Client: The target is the NIF system FeS cluster assembly NifU C-terminal domain-containing protein from an unclassified Porphyromonas.

Target sequence: MNALSFNTENVSEVLSKRVRPLLLQHGGDLELVEVKGKLIRVRFLGSCSSCPSLNDTMERVVQSIVREAFGDDTLQVALRQGVSEDLLQQAKAILRQRKLQP

Starting antibody Fv, numbered sequentially along each chain: VH: QVQLQESGPGLVKPSETLSLTCTVSGYSKARYYVEGWIRQPPGKGLEWIGSIFNRTVTEYNPSLKTRVTISVDTSKNQFSLKLSSVTAADTAVYYCARRVLETDEDGEITVGAFYIWGQGTMVTVSS VL: QSALTQPPSASGSPGQSVTISCTGTSSDIGRSNSISWYQQHPGKAPKLMIYEVSKRPSGVPDRFSGSKSGNTASLTVSGLQAEDEADYYCSSSALLIALVFGGGTKLTVL

Here is the predicted structure of the unmutated complex.
């Protein structure tokens, strides 16, 4: 039996080892938001967050990976739409300029 | 090493369903892979039809999405394409292909991004 | 229509270098590392020459190289040989499973 024990630490490990490398190939990333019961909530970052038509596909891919890793077909992954990396960098630049005032 | 071979009828009547099977042979240690179908009309370029990730998650070319189904039969090491309501515009060489995605022991993806291709099979849509 | 733009043709003499471009969006090219190049001789299946922008599969000569700058990926064939005459396609996998192809470039060796 190769299924992992289901807990937040192992969810984070699966996402880091099996999911993030796939997203990084495409200029994207993800972060774990919470684990609540059988629900794993994540947020896509970078180019993945700016492609809403493909976010559903990636949600299903992540769900397939975690279900396999924990041997539990009842696990559900829900995505929360993230801020695009371009918008985030622009916002950070604006905030840095405003910090020069105080 | 992995080999792919397409099979299915070479002639399909208009309005019917084109049905092809790709048989996967050989050994692969890959944990994850993407299997897909690509076509090439005579004298034209390559067109992606659709893919399936790890036997469960499908994605289709939006221009074909309403007519395409990709499925897997793991007991036979096969994956299949069905394209409904065909017309002469669907006449093409059809290729199956596989992309291997793997994570090594250190967690780094070894993207053996080989699309291993079948030889292709010509499908003609004609009365 | 192709989402990736390639010149329809390119040519060079034996021993020269030829570069084929592939231009797309920031999501298909600029921010993507899943860019590949395929060689196709007439009547044959495509053969992978370059993956992940610049990596060569085993058995592909090092005179084939790939690079990317901004939203344009490039395939360079140096030391051009007669057998390099073929069609060349770029592709991008913007989100793991979806693919887009360029329209193809016919490379002629003069």
């Amino acid at each position: 039996m190769n299924a992992l024990s289901f807990n937040t630490e192992n969810v984070s490990e699966v996402l880091s080892k099996r999911v993030r490398p796939l997203l990084l190939q495409h200029g994207g990333d993800l972060e774990l938001v919470e684990v609540k019961g059988k629900l794993i909530r994540v947020r896509f970052l970078g180019s993945c967050s700016s492609c809403p038509s493909l976010n559903d596909t990636m949600e299903r891919v992540v769900q397939s990976i975690v279900r396999e890793a924990f041997g539990d077909d009842t696990l559900q992954v829900a995505l929360r739409q993230g801020v695009s990396e371009d918008l985030l960098q622009q916002a950070k630049a604006i905030l840095r300029q405003r910090k020069l005032q105080p | 090493q992995v080999q792919l071979q397409e099979s299915g009828p070479g002639l399909v009547k208009p309005s019917e369903t084109l049905s092809l099977t790709c048989t996967v042979s050989g050994y692969s240690k890959a944990r994850y892979y993407v299997e897909g179908w690509i076509r090439q009309p005579p004298g034209k370029g390559l067109e992606w039809i659709g893919s399936i990730f790890n036997r469960t998650v499908t994605e289709y070319n939006p221009s074909l999405k309403t007519r395409v189904t990709i499925s897997v039969d793991t007991s036979k090491n096969q994956f299949s394409l069905k394209l409904s309501s065909v017309t002469a515009a669907d006449t093409a060489v059809y290729y199956c292909a596989r992309r291997v995605l793997e994570t090594d022991e250190d967690g780094e993806i070894t993207v053996g991004a080989f699309y291993i291709w079948g030889q292709g099979t010509m499908v003609t849509v004609s009365s | 229509q192709s989402a990736l733009t390639q010149p329809p043709s390119a040519s060079g003499s034996p021993g020269q270098s030829v570069t084929i471009s592939c231009t797309g969006t920031s999501s298909d090219i600029g921010r993507s590392n899943s860019i590949s190049w395929y060689q196709q001789h007439p009547g044959k299946a495509p053969k992978l020459m370059i993956y992940e922008v610049s990596k060569r599969p085993s058995g592909v000569p090092d005179r084939f190289s790939g690079s990317k700058s901004g939203n344009t990926a490039s395939l360079t064939v140096s030391g051009l040989q007669a057998e390099d005459e073929a069609d060349y396609y770029c592709s991008s996998s913007a989100l793991l499973i979806a693919l887009v192809f360029g329209g193809g470039t016919k490379l002629t060796v003069l």

Consultant: All structures and binding effects discussed here are computed, not measured.

Client: The first round pairs heavy-chain Y32S with light-chain N33R. Y32 rests against target R18 and I65, while N33 lies against target Q25, their backbones hydrogen-bonded.

Consultant: The calculation strongly disfavors the pair. No reliable pose emerges, so there are no new contacts to read. Losing the aromatic ring or crowding Q25 could each be responsible.

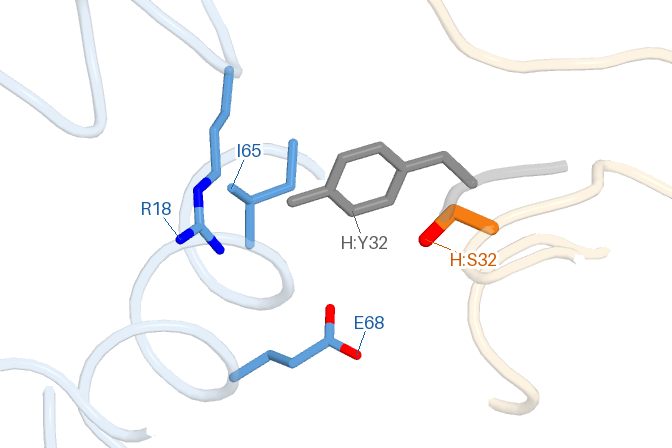
Heavy-chain Y32S, laid onto the parent pose near target R18, I65 and E68, with the old side chain gray, the new one orange and target residues blue. Each close-up shows one of several predicted models, with close polar atoms joined by dashes; some don't hold up in repeat predictions, and the text doesn't count them.

Client: What about heavy-chain D106L with light-chain R31Y, S32K and L95I? D106 has no stable contact. R31 bonds backbone to backbone with target G27 and touches S47, S32 grazes target Q25 and H26, and L95 sits against target C48, L54 and M58.

Consultant: This variant is inferior by the score. Y31 loses the backbone bond, I95 trades target C48 for T57, and the other two change little. A loosened light-chain grip is a plausible cause.

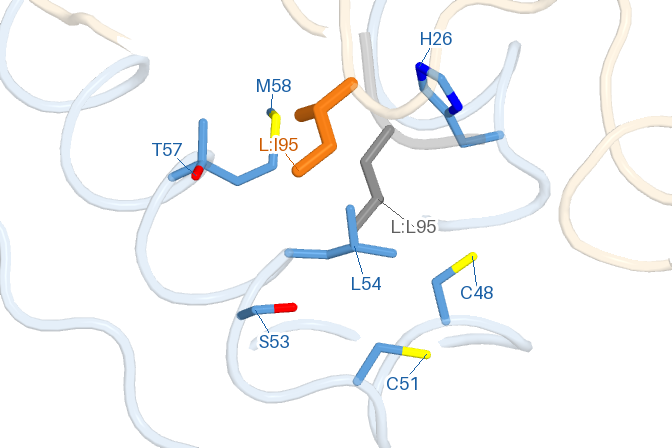
Light-chain L95I among target H26, C48, L54, T57 and M58.

Client: Next are light-chain S34R, E52R, A94K and L95P. S34 hydrogen-bonds to target H26, E52 and A94 skim target Q25 and H26 respectively, and L95 has its hydrophobic patch.

Consultant: They are heavily disfavored by the calculation, which finds no dependable pose. Three long cationic side chains and a backbone-restricting proline may be too much for these loops.

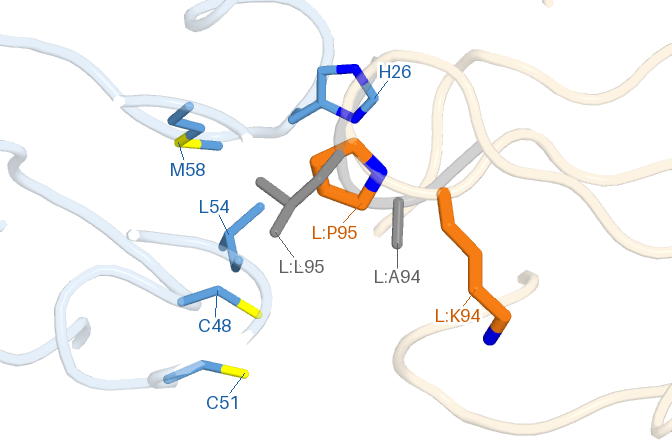
Light-chain L95P and A94K near target H26, C48, L54 and M58.

Client: And light-chain S34R with just E52S, again replacing the bond to target H26 and the faint touch on Q25?

Consultant: By the score, that is inferior. R34 hydrogen-bonds to target Q25, H26 and the backbone of L22, while S52 has no lasting contact. Burying a bulky, charged group may cost more than those bonds return.

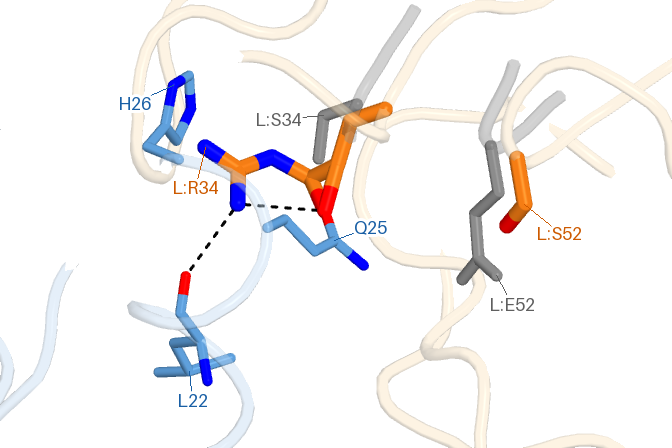
Light-chain S34R and E52S with target L22, Q25 and H26.

Client: Heavy-chain E35D and T110K, in CDR-H1 and CDR-H3, change residues with no consistent target contact. How do they fare?

Consultant: The calculation favors them, and this becomes the parent sequence. Neither new residue engages the target, but heavy-chain D106, E108 and I109 now meet target K17, with I109 bonding backbone to backbone. The effect seems indirect, perhaps a repositioning of CDR-H3.

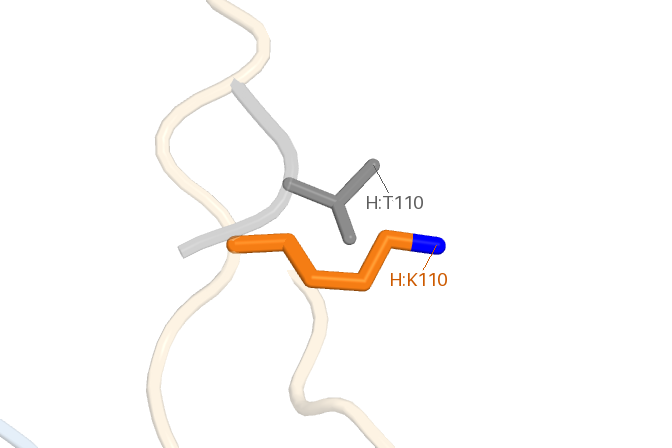
Heavy-chain T110K, with no target residue close enough to draw.

Client: Now heavy-chain R31W and T56N. R31 forms a salt bridge with target E68 but sits near the like-charged R18, and T56 hydrogen-bonds to target S64.

Consultant: The result is far inferior by the score. W31 lies against R18 without the salt bridge, N56 keeps the bond to S64, and heavy-chain N54 gains one to E68. Tryptophan may fit this charged spot poorly, though asparagine could share the blame.

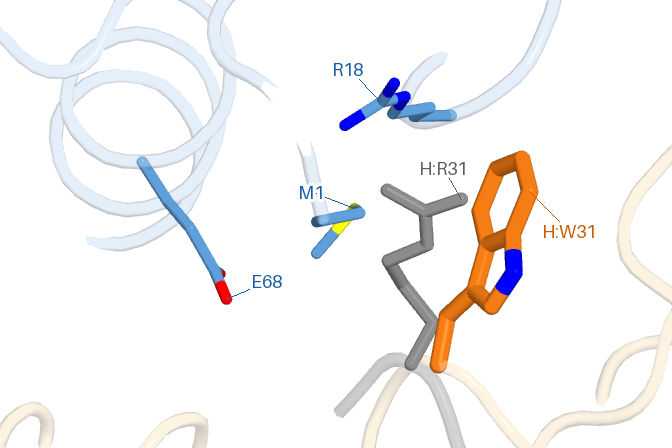
Heavy-chain R31W beside target M1, R18 and E68.

Client: Take heavy-chain Y32F and E59I with light-chain S93H and I97L. Y32 contacts target R18 and I65 and hydrogen-bonds to E68. E59 hydrogen-bonds to target T57, I97 leans on T57, and S93 makes a backbone bond to target H26.

Consultant: This set is disfavored by the calculation. The light-chain contacts persist, but F32 keeps only I65, and I59 touches T57 without bonding. Removing the hydroxyl and carboxylate probably matters, and heavy-chain D106 also releases target K17.

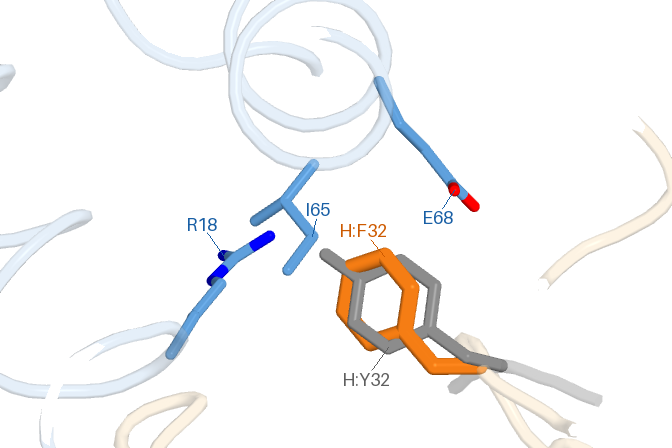
Heavy-chain Y32F with target R18, I65 and E68.

Client: What of heavy-chain N54Q and E59Q with light-chain S32G and L96G? N54 and E59 hydrogen-bond to target S64 and T57 respectively, S32 brushes target Q25 and H26, and L96 rests on target L22.

Consultant: The score ranks it far inferior. Q59 still bonds to T57 and G32 stays peripheral, but Q54 loses its bond and G96 leaves L22. Glycine likely strips away useful hydrophobic cover and slackens the loop.

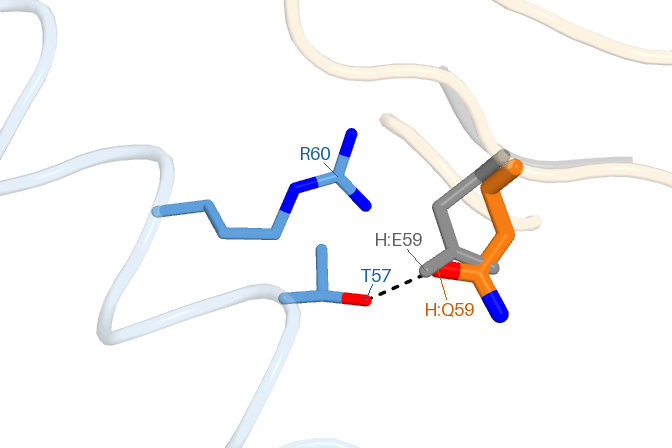
Heavy-chain E59Q near target T57 and R60.

Client: Another round combines heavy-chain V57F and V111Q with light-chain S34Y and S93T. V57 touches target R60 and V61, and V111 touches target P21, L22 and Q25. S34 now bonds to target Q25, and S93 makes its backbone bond to H26.

Consultant: The calculation disfavors it by a wide margin. F57 keeps the same partners and Y34 lies against Q25, but Q111 and T93 lose steady contact. Polar glutamine seems a poor match for the nonpolar surface at P21 and L22.

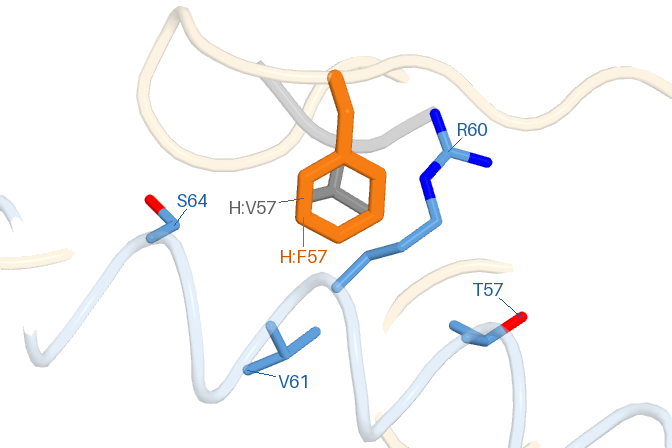
Heavy-chain V57F with target T57, R60, V61 and S64.

Client: Consider heavy-chain E108I and V111P with light-chain S34A and A94I. E108 lies against target K17 and P21, V111 covers target P21, L22 and Q25, S34 bonds to Q25, and A94 scarcely reaches target H26.

Consultant: This is superior by the score, and all four mutations enter the parent sequence. I108 keeps K17, P111 keeps L22 and Q25, A34 nestles against Q25, and I94 edges toward target L54. Heavy-chain I109 also gains L22. A snugger nonpolar fit may explain it, though no mutation can be credited alone.

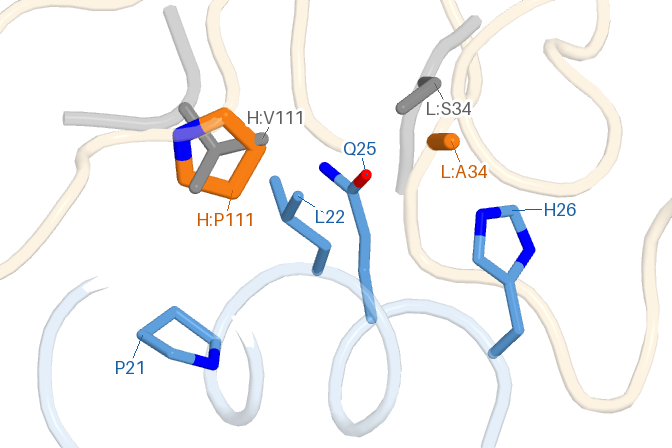
Heavy-chain V111P and light-chain S34A around target P21, L22, Q25 and H26.

Client: How about heavy-chain T103L and light-chain A98I, where neither old residue holds a target contact?

Consultant: The score is essentially unchanged, so the parent sequence stays. L103 reaches target R18, I98 grazes target L54, and heavy-chain E59 gains a salt bridge to target R60. Heavy-chain L101 slips off target L22, perhaps offsetting the gains.

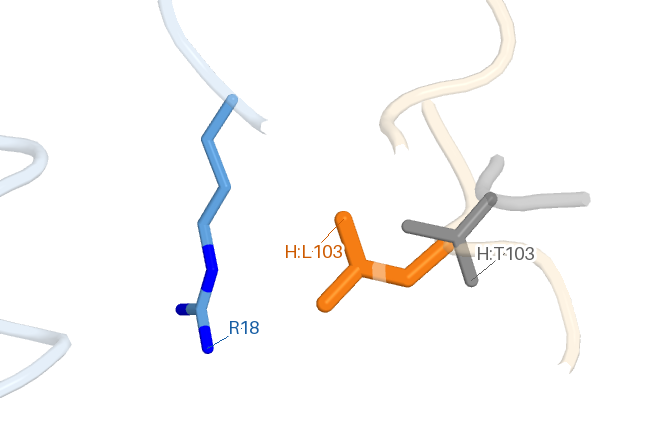
Heavy-chain T103L beside target R18.

Client: And heavy-chain T103L with light-chain I35V, another residue without steady contact?

Consultant: The calculation again has no real preference, and neither is kept. L103 meets target R18 and V35 stays uninvolved, while heavy-chain R99 and L101 lose target Q25 and L22 respectively. Reaching R18 appears insufficient by itself.

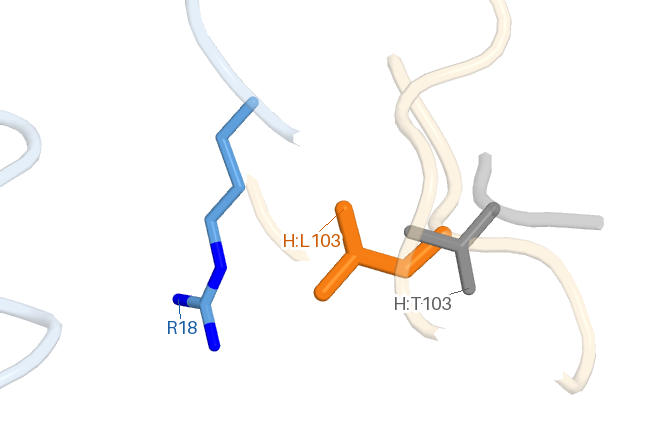
Heavy-chain T103L and its neighbor, target R18.

Client: Suppose heavy-chain T103L comes with heavy-chain I109L and Y115D and light-chain L96V. T103 and Y115 lack stable contacts. I109 bonds to the backbone of target K17 and covers R18 and L22, and L96 also touches L22.

Consultant: That combination is favored by the calculation and becomes the parent sequence. L103 meets R18, L109 preserves the old contacts, V96 adds target V61, and D115 stays off the target. Since T103L made no difference in its earlier pairings, the gain probably depends on the others, possibly through better hydrophobic fit.

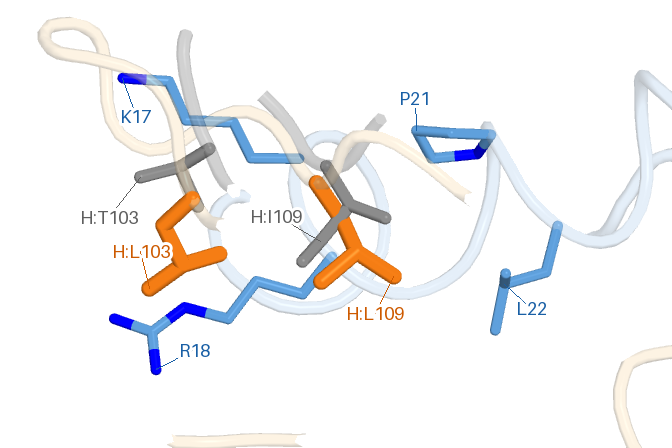
Heavy-chain I109L and T103L with target K17, R18, P21 and L22.

Client: Then there is heavy-chain L109D with light-chain S93H, L95F and V96Y. L109 holds target K17, R18 and L22, and S93 skims target H26. L95 makes a backbone bond to H26 and covers H26, L54 and M58, while V96 touches target L22 and V61.

Consultant: It is markedly inferior by the score. D109 loses L22, Y96 loses V61, F95 shifts to target L23, M58 and V61, and H93 gains a backbone bond to H26. Heavy-chain R31 and Y32 let go of target E68. A charge beside L22 and two bulky rings may unsettle the fit.

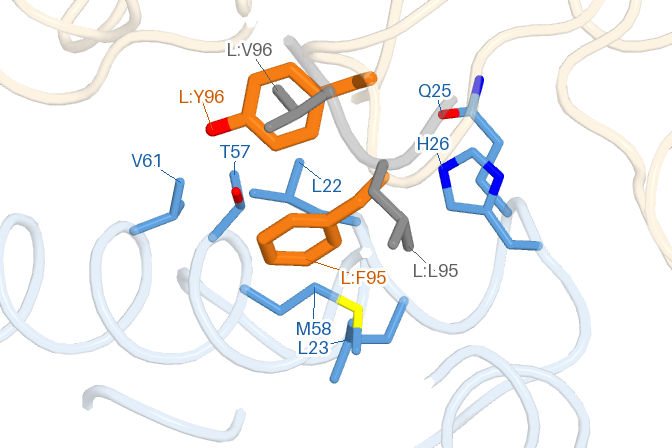
Light-chain L95F and V96Y among target L22, L23, H26, M58 and V61.

Client: What happens with heavy-chain F53W and light-chain L95M? F53 lies on target V61, S64 and I65, and L95 on target H26, L54 and M58.

Consultant: They come out about level by the score and are not carried forward. W53 adds target L22 and hydrogen-bonds to S64, while heavy-chain T56 loses its own bond there. M95 keeps L54 and M58 but drops H26. Both seem to preserve the essential hydrophobic cover.

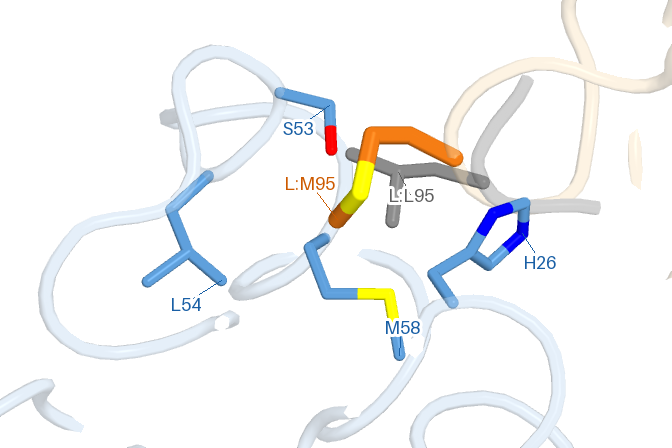
Light-chain L95M, with the parent laid onto the new pose, near target H26, S53, L54 and M58.

Client: Keep that pair and add heavy-chain L103K and L109N. Both leucines touch target R18, and L109 also holds L22 and the K17 backbone.

Consultant: Now the calculation strongly disfavors the variant. K103 has no steady contact, N109 loses the backbone bond and hardly reaches the target, and heavy-chain Y32 leaves R18. W53 and M95 still cover their patches. As that pair was neutral, the polar replacements are the likely cause.

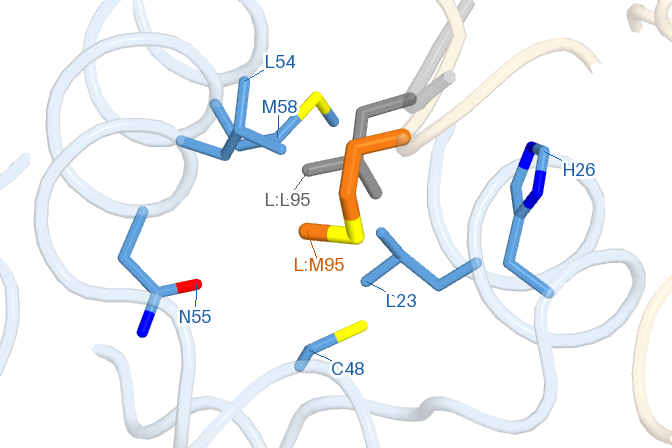
Light-chain L95M with target L23, H26, C48, L54, N55 and M58.

Client: What about heavy-chain R31P and L103V with light-chain R31K and S93H? Heavy-chain R31 touches target M1 and forms the E68 salt bridge near R18, and L103 rests on R18. Light-chain R31 touches target S47, and S93 grazes H26.

Consultant: The score barely moves, and the parent sequence stands. P31 lies against M1 and E68, V103 against M1 and R18, and K31 and H93 make only glancing contact. The salt bridge looks dispensable here, perhaps because repulsion from R18 disappears with it.

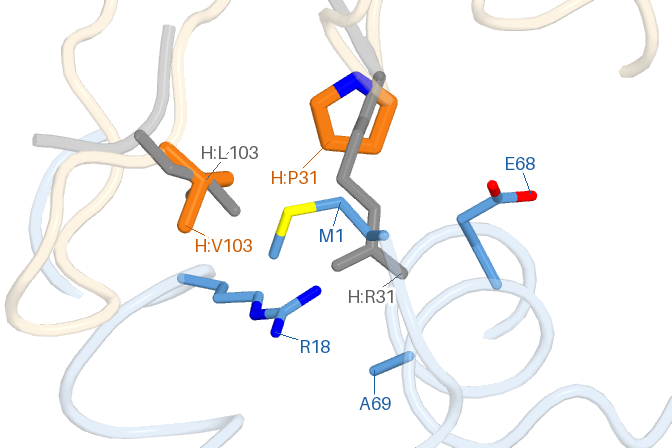
Heavy-chain R31P and L103V near target M1, R18, E68 and A69.

Client: And heavy-chain E59P and G107T with light-chain E52R and L95V? E59 bonds to target T57, G107 brushes target K17 and R18, E52 brushes target Q25, and L95 holds target H26, L54 and M58.

Consultant: These are disfavored by the calculation. P59 loses the hydrogen bond, the shorter V95 touches target L22 and M58 but gives up H26 and L54, and T107 and R52 remain marginal. The losses at 59 and 95 are the likeliest explanation.

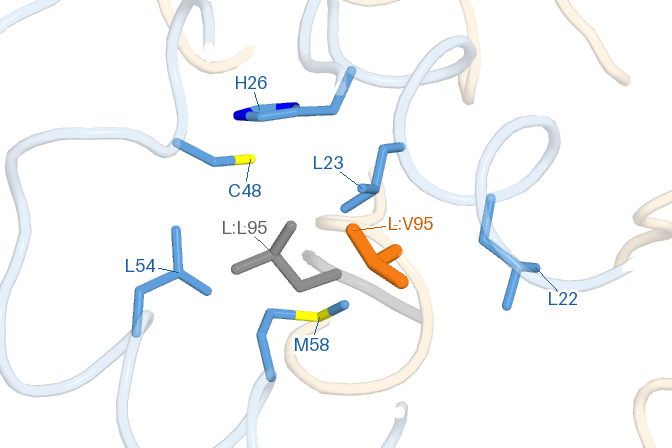
Light-chain L95V among target L22, L23, H26, C48, L54 and M58.

Client: Which design is best overall?

Consultant: The one carrying heavy-chain E35D, T103L, E108I, I109L, T110K, V111P and Y115D with light-chain S34A, A94I and L96V. It is far superior to the start by the score, with a confidently predicted interface.

Its sequence: VH: QVQLQESGPGLVKPSETLSLTCTVSGYSKARYYVDGWIRQPPGKGLEWIGSIFNRTVTEYNPSLKTRVTISVDTSKNQFSLKLSSVTAADTAVYYCARRVLELDEDGILKPGAFDIWGQGTMVTVSS VL: QSALTQPPSASGSPGQSVTISCTGTSSDIGRSNAISWYQQHPGKAPKLMIYEVSKRPSGVPDRFSGSKSGNTASLTVSGLQAEDEADYYCSSSILVIALVFGGGTKLTVL

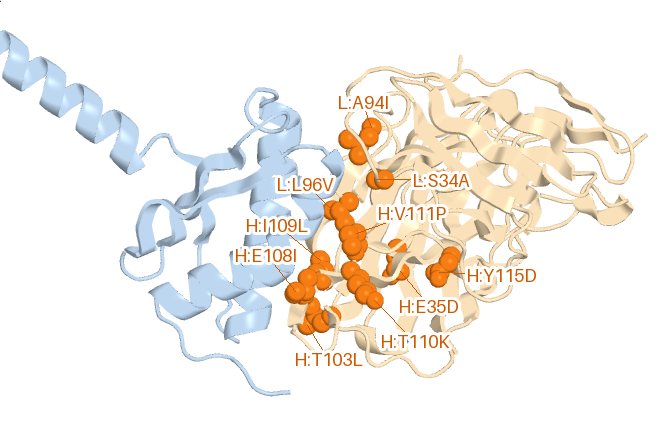
The whole complex, with the target pale blue, the binder pale orange and side chains that differ from the start as orange spheres.

Client: So what does this target want from a binder?

Consultant: The predictions favor nonpolar cover on its helices, edged with hydrogen bonds, though grouped mutations make single-position preferences inferences. Along target K17, R18 and L22, they favor aliphatic heavy-chain residues at 103, 108 and 109, a backbone bond from 109 to K17, and compact, nonpolar 111. Near target Q25 and H26, they favor a small light-chain 34, with the backbone bonds of N33 and L95 retained. Target L54, M58 and V61 suit leucine or methionine at light-chain 95 and a modest aliphatic residue at 96. On the heavy chain, aromatic 53 covers target V61 and I65, Y32 engages R18, I65 and E68, and E59 hydrogen-bonds to T57.

The calculation disfavors variants with polar residues at heavy-chain 109 or 111, replacements of heavy-chain Y32 or E59, bulk at light-chain 34, proline, phenylalanine or β-branched residues at light-chain 95, and glycine or tyrosine at light-chain 96. Extra contacts alone do not reliably improve predicted binding.